# Designing a nanobody against a bacterial isomerase

The target is the bacterial enzyme (4S)-4-hydroxy-5-phosphonooxypentane-2,3-dione isomerase. The site is a mostly helical surface that mixes alanines with acidic and polar residues.

Target sequence: MIVTLAFLDIKPESIDDFIAASRANAEASRQEPGVTRFDLTRQLDVPTNFTLVEEYQDVDAVEAHRTTDHYLTWKAAVEPMQATPRHSHRYEIL

Starting binder, a 123-residue nanobody: EVQLLESGGGEVQPGGSLRLSCAASGFTLRFFAMSWYRQAPGKQREWVSTILGSGNTEYAESVKGRFTISRDNAKNTLYLQMSSLRAEDTAVYYCAKISFAPKNLPNSKPSYWGQGTLVTVKP

Predicted structure:
């Protein structure tokens, strides 16, 4: 099991569009055979900050996700909405 | 609730044209791969065309150069422009939402279907 946390800081004017794009990406991602969790979350005390909580069976599932139409569509849509470059880290579950 | 409603089917002479529409509700169409399928009498449902979220399009060989898939994101509507129609194009045409589009299209499986619209090409 691999967990990926992706951290995004979104321009205030883009929040509604970001949520719409990211909900669509999450819905499609949950249909991938190697994806066990895919949640859009918003930081409660900084509502322009979001975290994608993603869980995969293995590294091959992580790489397969990055080739999907819904991921590439999401990436292209949200990059201009980001106030700063997003970053992500991969974790193993202990 | 996801809904897909096809329209624009009808009778047409060989060589004629029709434009099919699919009004989508319950989701934002532009973020998903969308497809047209068709089913002729006595045959299995077959893939016709896909438009990806990126806007890239793919076509079955049997319709390539005659059919054009497109979308209007403001109207949340998918289209299929059909031209140079042949008797073999007679079928019920279905709009489909693709839940997951891997790199190898058209292997993607639809998650939702419309009710279909009949296209009949008369002799």
């Amino acid at each position: 099991m691999i967990v990926t946390l992706a951290f995004l800081d979104i321009k205030p004017e883009s929040i509604d569009d970001f949520i719409a794009a990211s909900r669509a990406n999450a819905e499609a991602s949950r249909q991938e055979p190697g994806v066990t969790r895919f949640d859009l979350t918003r930081q409660l005390d900084v509502p322009t900050n979001f975290t994608l909580v993603e869980e995969y069976q293995d590294v091959d599932a992580v790489e397969a996700h990055r080739t999907t139409d819904h991921y590439l569509t999401w990436k292209a849509a949200v990059e201009p909405m980001q106030a700063t470059p997003r970053h992500s880290h991969r974790y193993e579950i202990l | 609730e996801v809904q897909l409603l096809e329209s624009g089917g009808g009778e047409v002479q060989p060589g004629g044209s029709l434009r099919l529409s699919c009004a989508a509700s319950g989701f934002t169409l532009r973020f998903f791969a969308m497809s047209w399928y068709r089913q002729a009498p006595g045959k299995q449902r077959e893939w016709v065309s896909t438009i990806l979220g990126s806007g890239n399009t793919e076509y079955a060989e049997s319709v390539k150069g005659r059919f054009t898939i497109s979308r209007d994101n403001a109207k949340n509507t998918l289209y299929l422009q059909m031209s140079s129609l042949r008797a073999e194009d007679t079928a019920v045409y279905y709009c489909a939402k693709i839940s997951f589009a891997p790199k190898n299209l058209p292997n993607s499986k639809p998650s939702y279907w419309g009710q279909g619209t009949l296209v009949t090409v008369k002799p």

Numbering runs sequentially along each chain, without an antibody scheme. The site draws on two stretches of the target, Asp17 to Glu32 and Thr67 to Met81, which face the binder's loops CDR1, CDR2 and CDR3. Each candidate mutates the best design so far, and every mutation is in the binder. All structures and binding outcomes here are computed predictions, with no measurements behind them.

## Candidate 1: leucine 52 to histidine, glycine 53 to asparagine

Is this variant worse at binding the target than the starting design?

Prediction: Yes, far worse. In the starting CDR2, Leu52 packs against target Asp69, and the Gly53 backbone hydrogen-bonds to the same residue. The variant cannot be placed reliably on the target, and either mutation could be responsible.

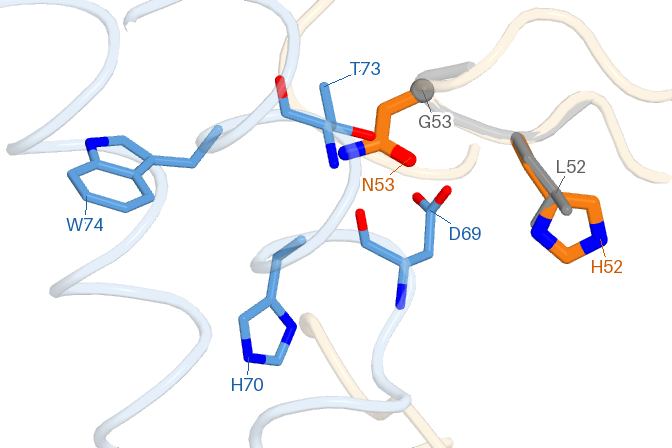
The His52 and Asn53 mutations are laid onto the earlier pose beside target Asp69, His70, Thr73 and Trp74, with old side chains gray, new ones orange and target residues blue. Throughout, dashed lines are the polar contacts of just the one model drawn; the description keeps to bonds found in a majority of the models.

## Candidate 2: leucine 52 to histidine

Does histidine 52 alone favour or disfavour binding?

Prediction: It strongly disfavours binding. Even with the binder's Gly53 intact, no dependable pose emerges. The more polar histidine may be a poor substitute for leucine's packing against target Asp69.

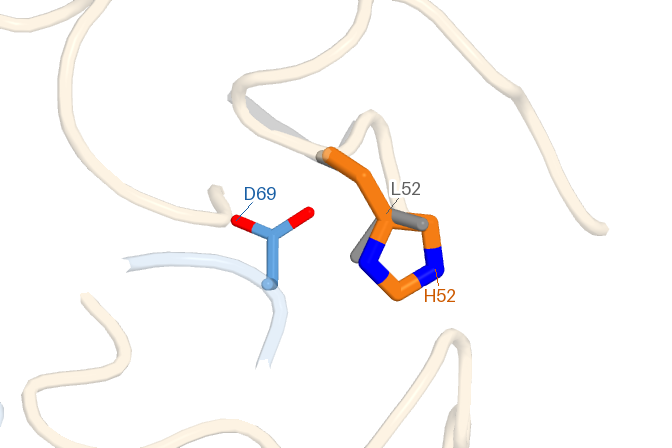
The His52 mutation appears beside target Asp69.

## Candidate 3: serine 99 to methionine

Does methionine 99 enhance binding to the target?

Prediction: Yes, it enhances binding, and this becomes the best design so far. Both residues at this CDR3 position rest against target Gln31, but the longer methionine probably offers more packing surface.

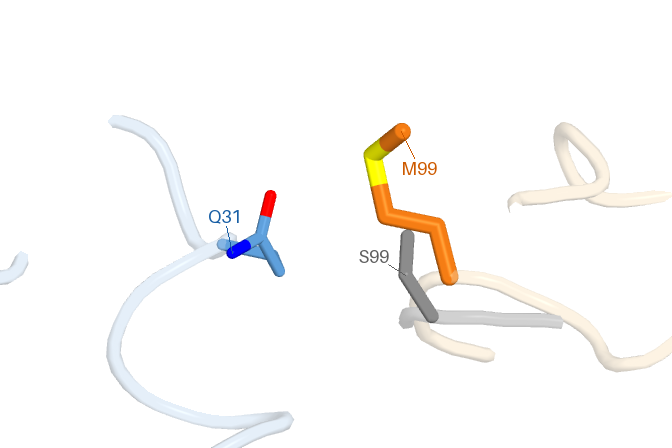
The Met99 mutation appears beside target Gln31.

## Candidate 4: phenylalanine 31 to leucine, proline 102 to serine, lysine 103 to arginine

Is this combination expected to enhance or reduce affinity?

Prediction: It is expected to reduce affinity sharply. Beforehand, Phe31 in CDR1 covers target Ala20, Ala21 and Ala24, while in CDR3 Pro102 grazes target Thr68 and Lys103 meets target Thr67. The variant has no reliable pose. Losing the ring over the alanines may matter, but that mutation is not tested alone.

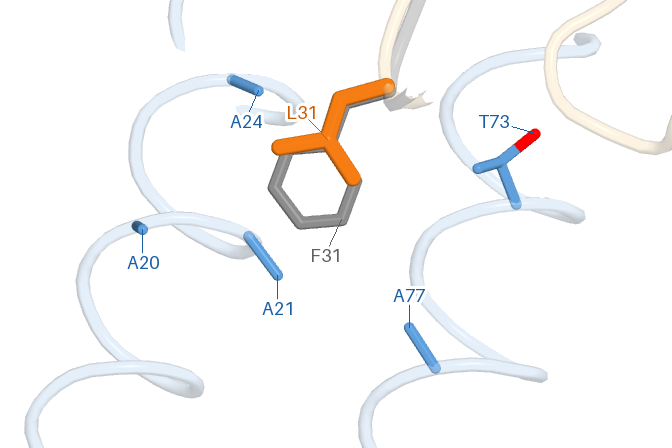
The Leu31 mutation is shown with target Ala20, Ala21, Ala24, Thr73 and Ala77.

## Candidate 5: glycine 53 to phenylalanine, alanine 101 to glutamate

Would you expect these mutations to loosen the binder's hold?

Prediction: Yes, it loosens greatly, leaving the pose uncertain. Both original residues hydrogen-bond to target Asp69 through their backbones. A ring could crowd that close approach, and glutamate could repel the aspartate.

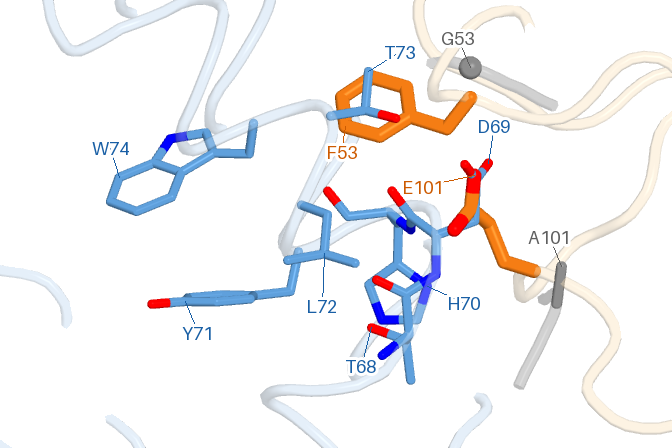
The Phe53 and Glu101 mutations are laid onto the earlier pose near target Thr68 through Trp74.

## Candidate 6: methionine 99 to glycine, lysine 103 to proline

Might this variant bind the target more poorly?

Prediction: Yes, poorer binding is expected. Gly99 exchanges methionine's packing against target Gln31 for a backbone hydrogen bond, and Pro103 only brushes target Thr67, where lysine had packed. Reduced packing at either position could explain the decline.

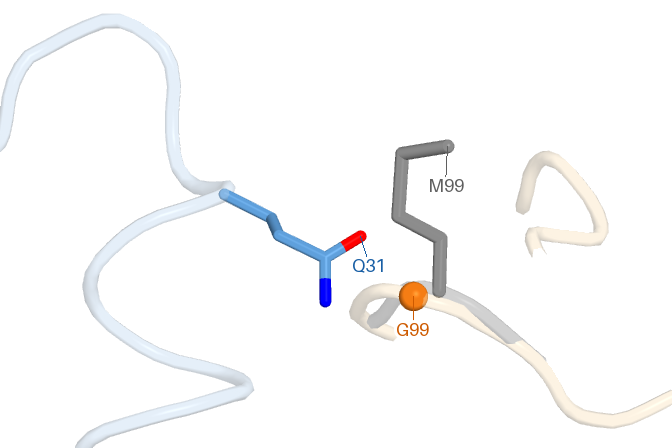
The Gly99 mutation appears beside target Gln31.

## Candidate 7: phenylalanine 32 to tyrosine, serine 54 to threonine

Is this variant worse at binding than the best design so far?

Prediction: No, it is far better, and both mutations are carried forward. Tyr32 in CDR1 still packs against target Ala24 and now hydrogen-bonds to target Glu27, a natural partner for its hydroxyl. Thr54 in CDR2 keeps the backbone hydrogen bond to target Thr73, adds backbone and side-chain bonds to target Asp69, and packs against target Leu72.

Elsewhere, binder Phe31 trades target Ala24 for Ala77, binder Phe100 leaves target Pro33, and binder Ala101 loses its backbone bond to target Asp69. The gains apparently outweigh these losses.

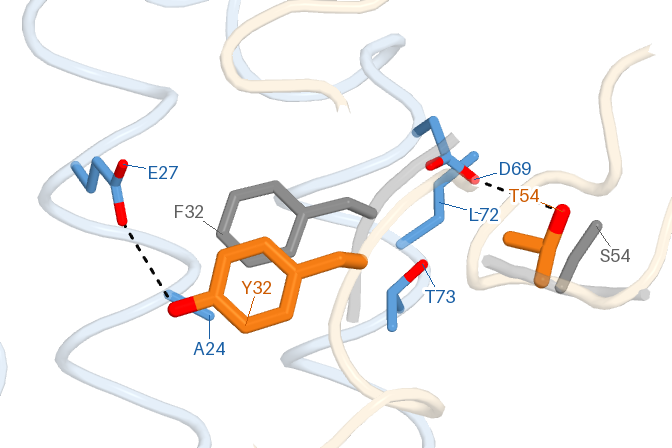
The Tyr32 and Thr54 mutations are shown with target Ala24, Glu27, Asp69, Leu72 and Thr73.

## Candidate 8: glycine 53 to asparagine, lysine 97 to methionine, phenylalanine 100 to asparagine

Do these mutations favour or disfavour binding?

Prediction: They heavily disfavour it, and no convincing pose remains. Previously, Gly53 bonds to target Asp69, Lys97 only skims target Glu27, its salt-bridge partner at the start, and Phe100 lies against target Gln31, Glu32 and His70. Removing that broad CDR3 ring or crowding position 53 could each be costly.

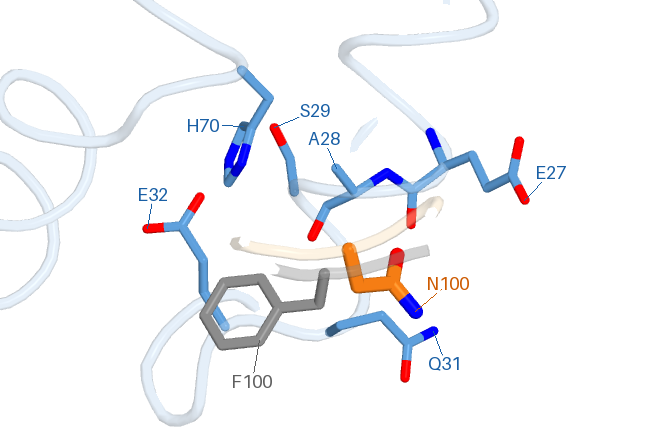
The Asn100 mutation is laid onto the earlier pose near target residues including Gln31, Glu32 and His70.

## Candidate 9: arginine 30 to phenylalanine, leucine 52 to asparagine, threonine 54 to valine

Does this variant enhance binding?

Prediction: No, it greatly reduces binding and cannot be confidently positioned. Arg30 has only glancing contact with target Thr73, Ala77 and Met81, whereas Leu52 and Thr54 both engage target Asp69. Valine lacks threonine's hydrogen-bonding hydroxyl, and asparagine is more polar than leucine, so the CDR2 mutations seem the likelier causes.

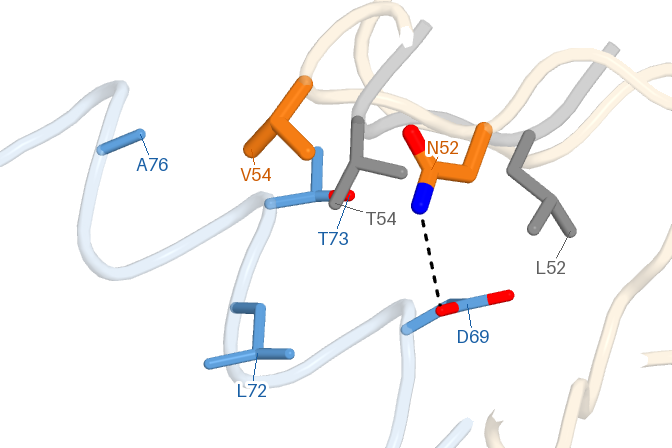
The Asn52 and Val54 mutations are shown with target Asp69, Leu72, Thr73 and Ala76.

## Candidate 10: alanine 33 to proline, lysine 103 to proline

Are these prolines expected to be affinity-enhancing or affinity-reducing?

Prediction: Neither, and they are not kept. Binder position 33 just grazes target Asp69 before and after, and position 103 has no lasting target contact in either design, so there seems little to lose.

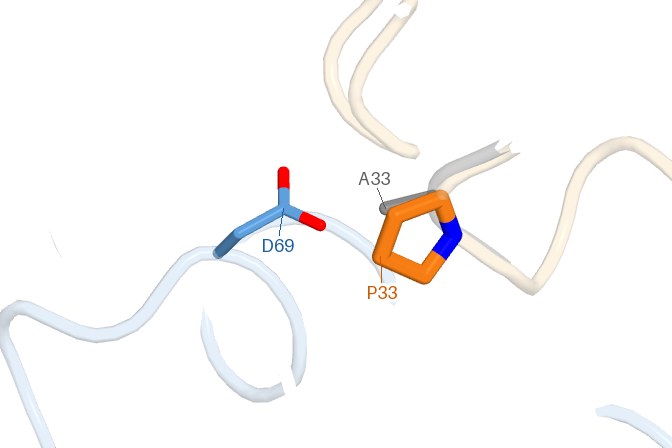
The Pro33 mutation appears beside target Asp69.

## Candidate 11: phenylalanine 31 to histidine

Would you expect histidine 31 to loosen the binder's hold?

Prediction: Yes, severely. Phe31 sits against target Ala20, Ala21 and Ala77, whereas the variant finds no reliable pose. This patch of methyl groups probably suits a nonpolar ring better than a smaller, polar one.

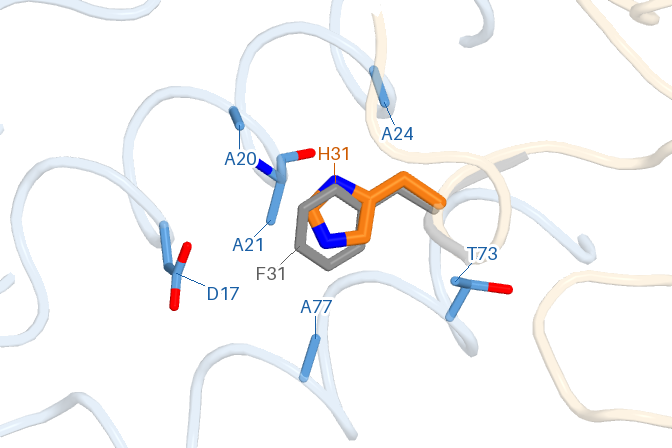
The His31 mutation is laid onto the earlier pose near target residues including Ala20, Ala21 and Ala77.

## Candidate 12: methionine 99 to isoleucine

Might the isoleucine 99 variant bind more poorly?

Prediction: No, binding should be similar, and the best design so far keeps methionine. Isoleucine packs against target Glu27 and Ala28 instead of Gln31, apparently an even exchange.

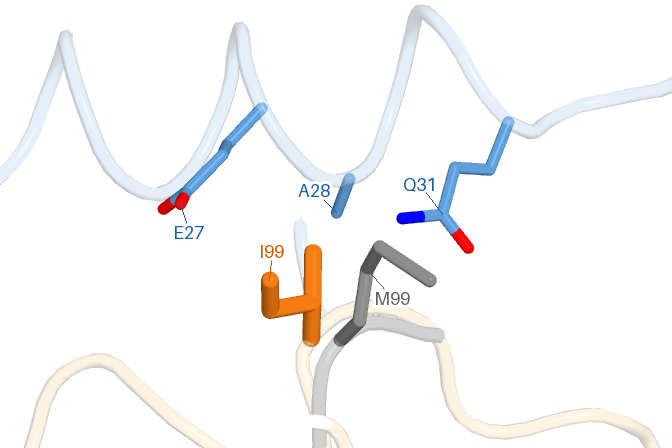
The Ile99 mutation is shown with target Glu27, Ala28 and Gln31.

## Candidate 13: threonine 54 to serine

Is the serine 54 variant worse at binding than the best design so far?

Prediction: Yes, it is worse. Serine preserves the hydrogen bonds to target Asp69 and Thr73 but loses the packing against Leu72. This suggests that threonine's extra methyl group makes its own contribution.

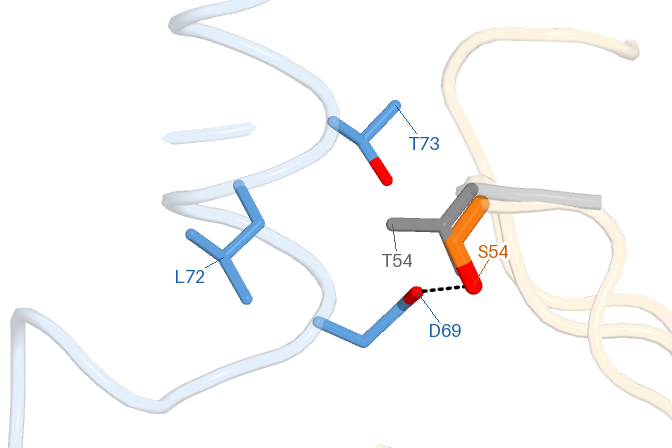
The Ser54 mutation is shown with target Asp69, Leu72 and Thr73.

## Candidate 14: tyrosine 32 to phenylalanine, alanine 33 to proline, threonine 54 to serine

Does this combination favour or disfavour binding?

Prediction: It strongly disfavours binding, with no trustworthy pose. The binder gives up the hydroxyl that bonds to target Glu27 and the methyl near target Leu72. The result is simply candidate 3 plus Pro33, so that proline may be tolerated only when the surrounding contacts are stronger.

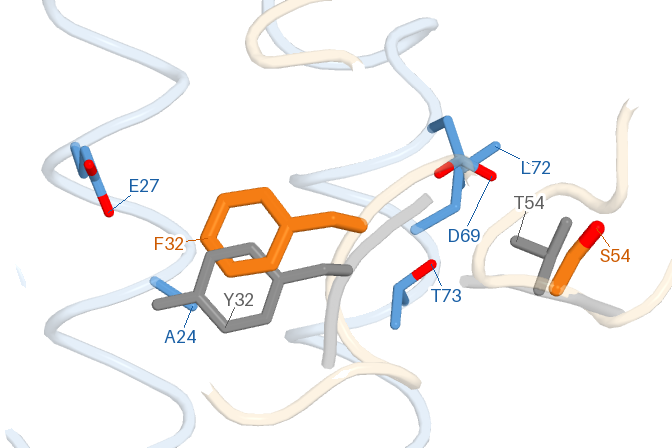
The Phe32 and Ser54 mutations are shown with target Ala24, Glu27, Asp69, Leu72 and Thr73.

## Candidate 15: phenylalanine 31 to tyrosine, glycine 53 to tyrosine

Do these tyrosines enhance binding?

Prediction: No, binding falls steeply and the pose becomes uncertain. Tyr31 would bring a hydroxyl to the target alanines that phenylalanine covers, while Tyr53 would add bulk where glycine's backbone bonds to target Asp69. Either could disrupt the fit.

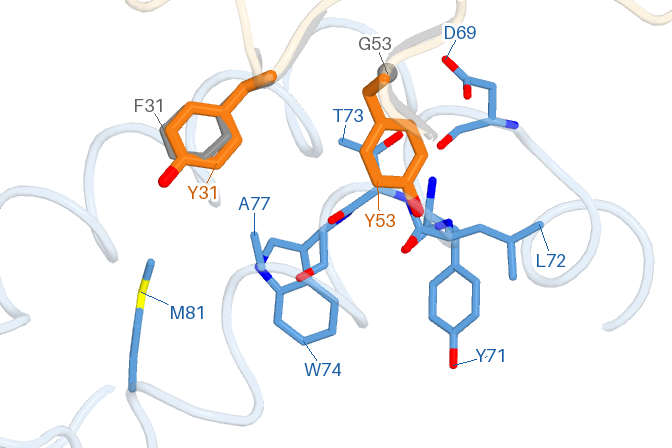
The Tyr31 and Tyr53 mutations are laid onto the earlier pose near target residues including Asp69, Thr73, Trp74 and Ala77.

## Candidate 16: alanine 33 to valine, leucine 52 to phenylalanine, methionine 99 to isoleucine

Is this combination expected to enhance or reduce affinity?

Prediction: It is expected to enhance affinity, and all three mutations are kept. Val33 still only brushes target Asp69, Phe52 packs against that aspartate as leucine did, and Ile99 meets target Glu27 instead of Gln31. Binder Phe100 gains packing against target Ala28, while binder Asn104 gains a hydrogen bond to the target's Thr67 backbone and packing against its Thr68.

Ile99 alone makes little difference, so the gain probably involves Val33 or Phe52, perhaps through a shift in how the loops sit.

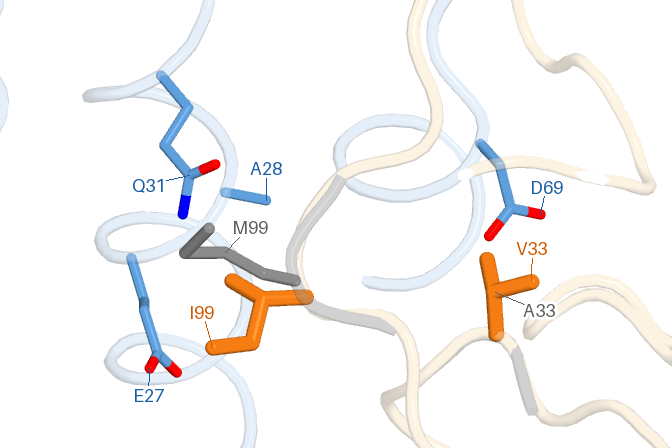
The Val33 and Ile99 mutations are shown with target Glu27, Ala28, Gln31 and Asp69.

## Candidate 17: tyrosine 32 to arginine, phenylalanine 52 to tryptophan, asparagine 104 to aspartate

Would you expect these mutations to loosen the binder's hold?

Prediction: Yes, drastically, and no dependable pose is found. Arginine may not reproduce tyrosine's fit against target Ala24 and Glu27, and tryptophan may be too large beside target Asp69. Asp104 also puts a negative charge where asparagine contacts that aspartate. These possible causes cannot be separated.

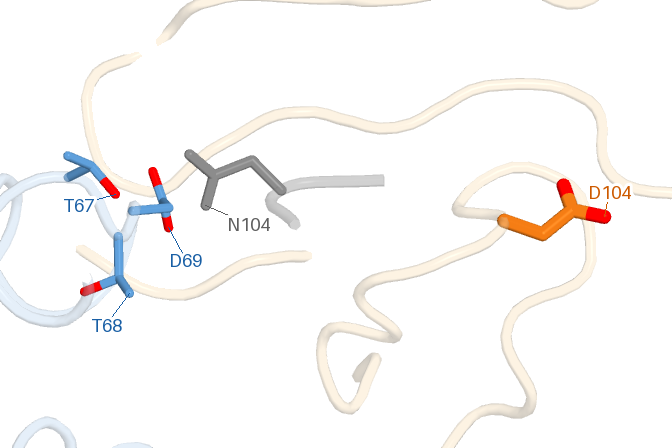
The Asp104 mutation is laid onto the earlier pose near target Thr67, Thr68 and Asp69.

## The final design

Candidate 16 is the best overall and is predicted to bind far better than the start. It carries phenylalanine 32 to tyrosine, alanine 33 to valine, leucine 52 to phenylalanine, serine 54 to threonine and serine 99 to isoleucine, and its interface is modelled with confidence.

Final sequence: EVQLLESGGGEVQPGGSLRLSCAASGFTLRFYVMSWYRQAPGKQREWVSTIFGTGNTEYAESVKGRFTISRDNAKNTLYLQMSSLRAEDTAVYYCAKIIFAPKNLPNSKPSYWGQGTLVTVKP

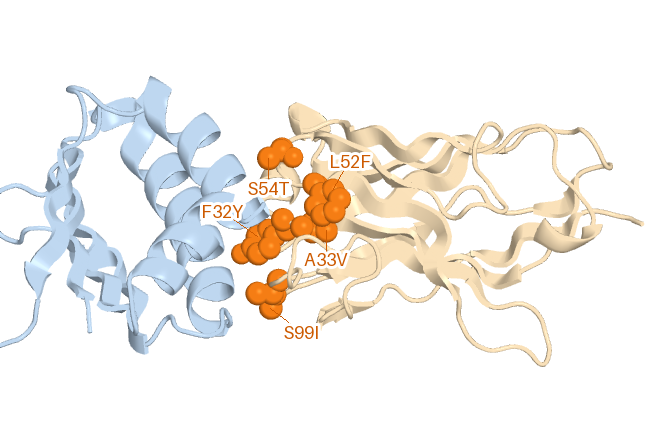
The final complex shows the target in pale blue and the binder in pale orange, with side chains that differ from the start as orange spheres.

## What this target wants from a binder

In CDR1, the predictions favour a nonpolar ring at 31 over target Ala20, Ala21 and Ala77, and tyrosine at 32 to pack against target Ala24 and hydrogen-bond to Glu27.

In CDR2, they favour a close fit around target Asp69: phenylalanine or leucine at 52, glycine at 53, and threonine at 54, which combines hydrogen bonds with packing against target Leu72.

In CDR3, they favour methionine or isoleucine at 99, near target Gln31 and Glu27. The best model also retains Phe100 against target Ala28, Gln31, Glu32 and His70, and neutral Asn104 bonded to the backbone of target Thr67 and Asp69.

The clearest changes to avoid, each predicted to weaken binding alone, are histidine at binder position 31 or 52 and serine in place of Thr54. Larger residues at 53, loss of the ring at 100, and acidic residues at 101 or 104 also look unfavourable, though that evidence comes only from combined mutations.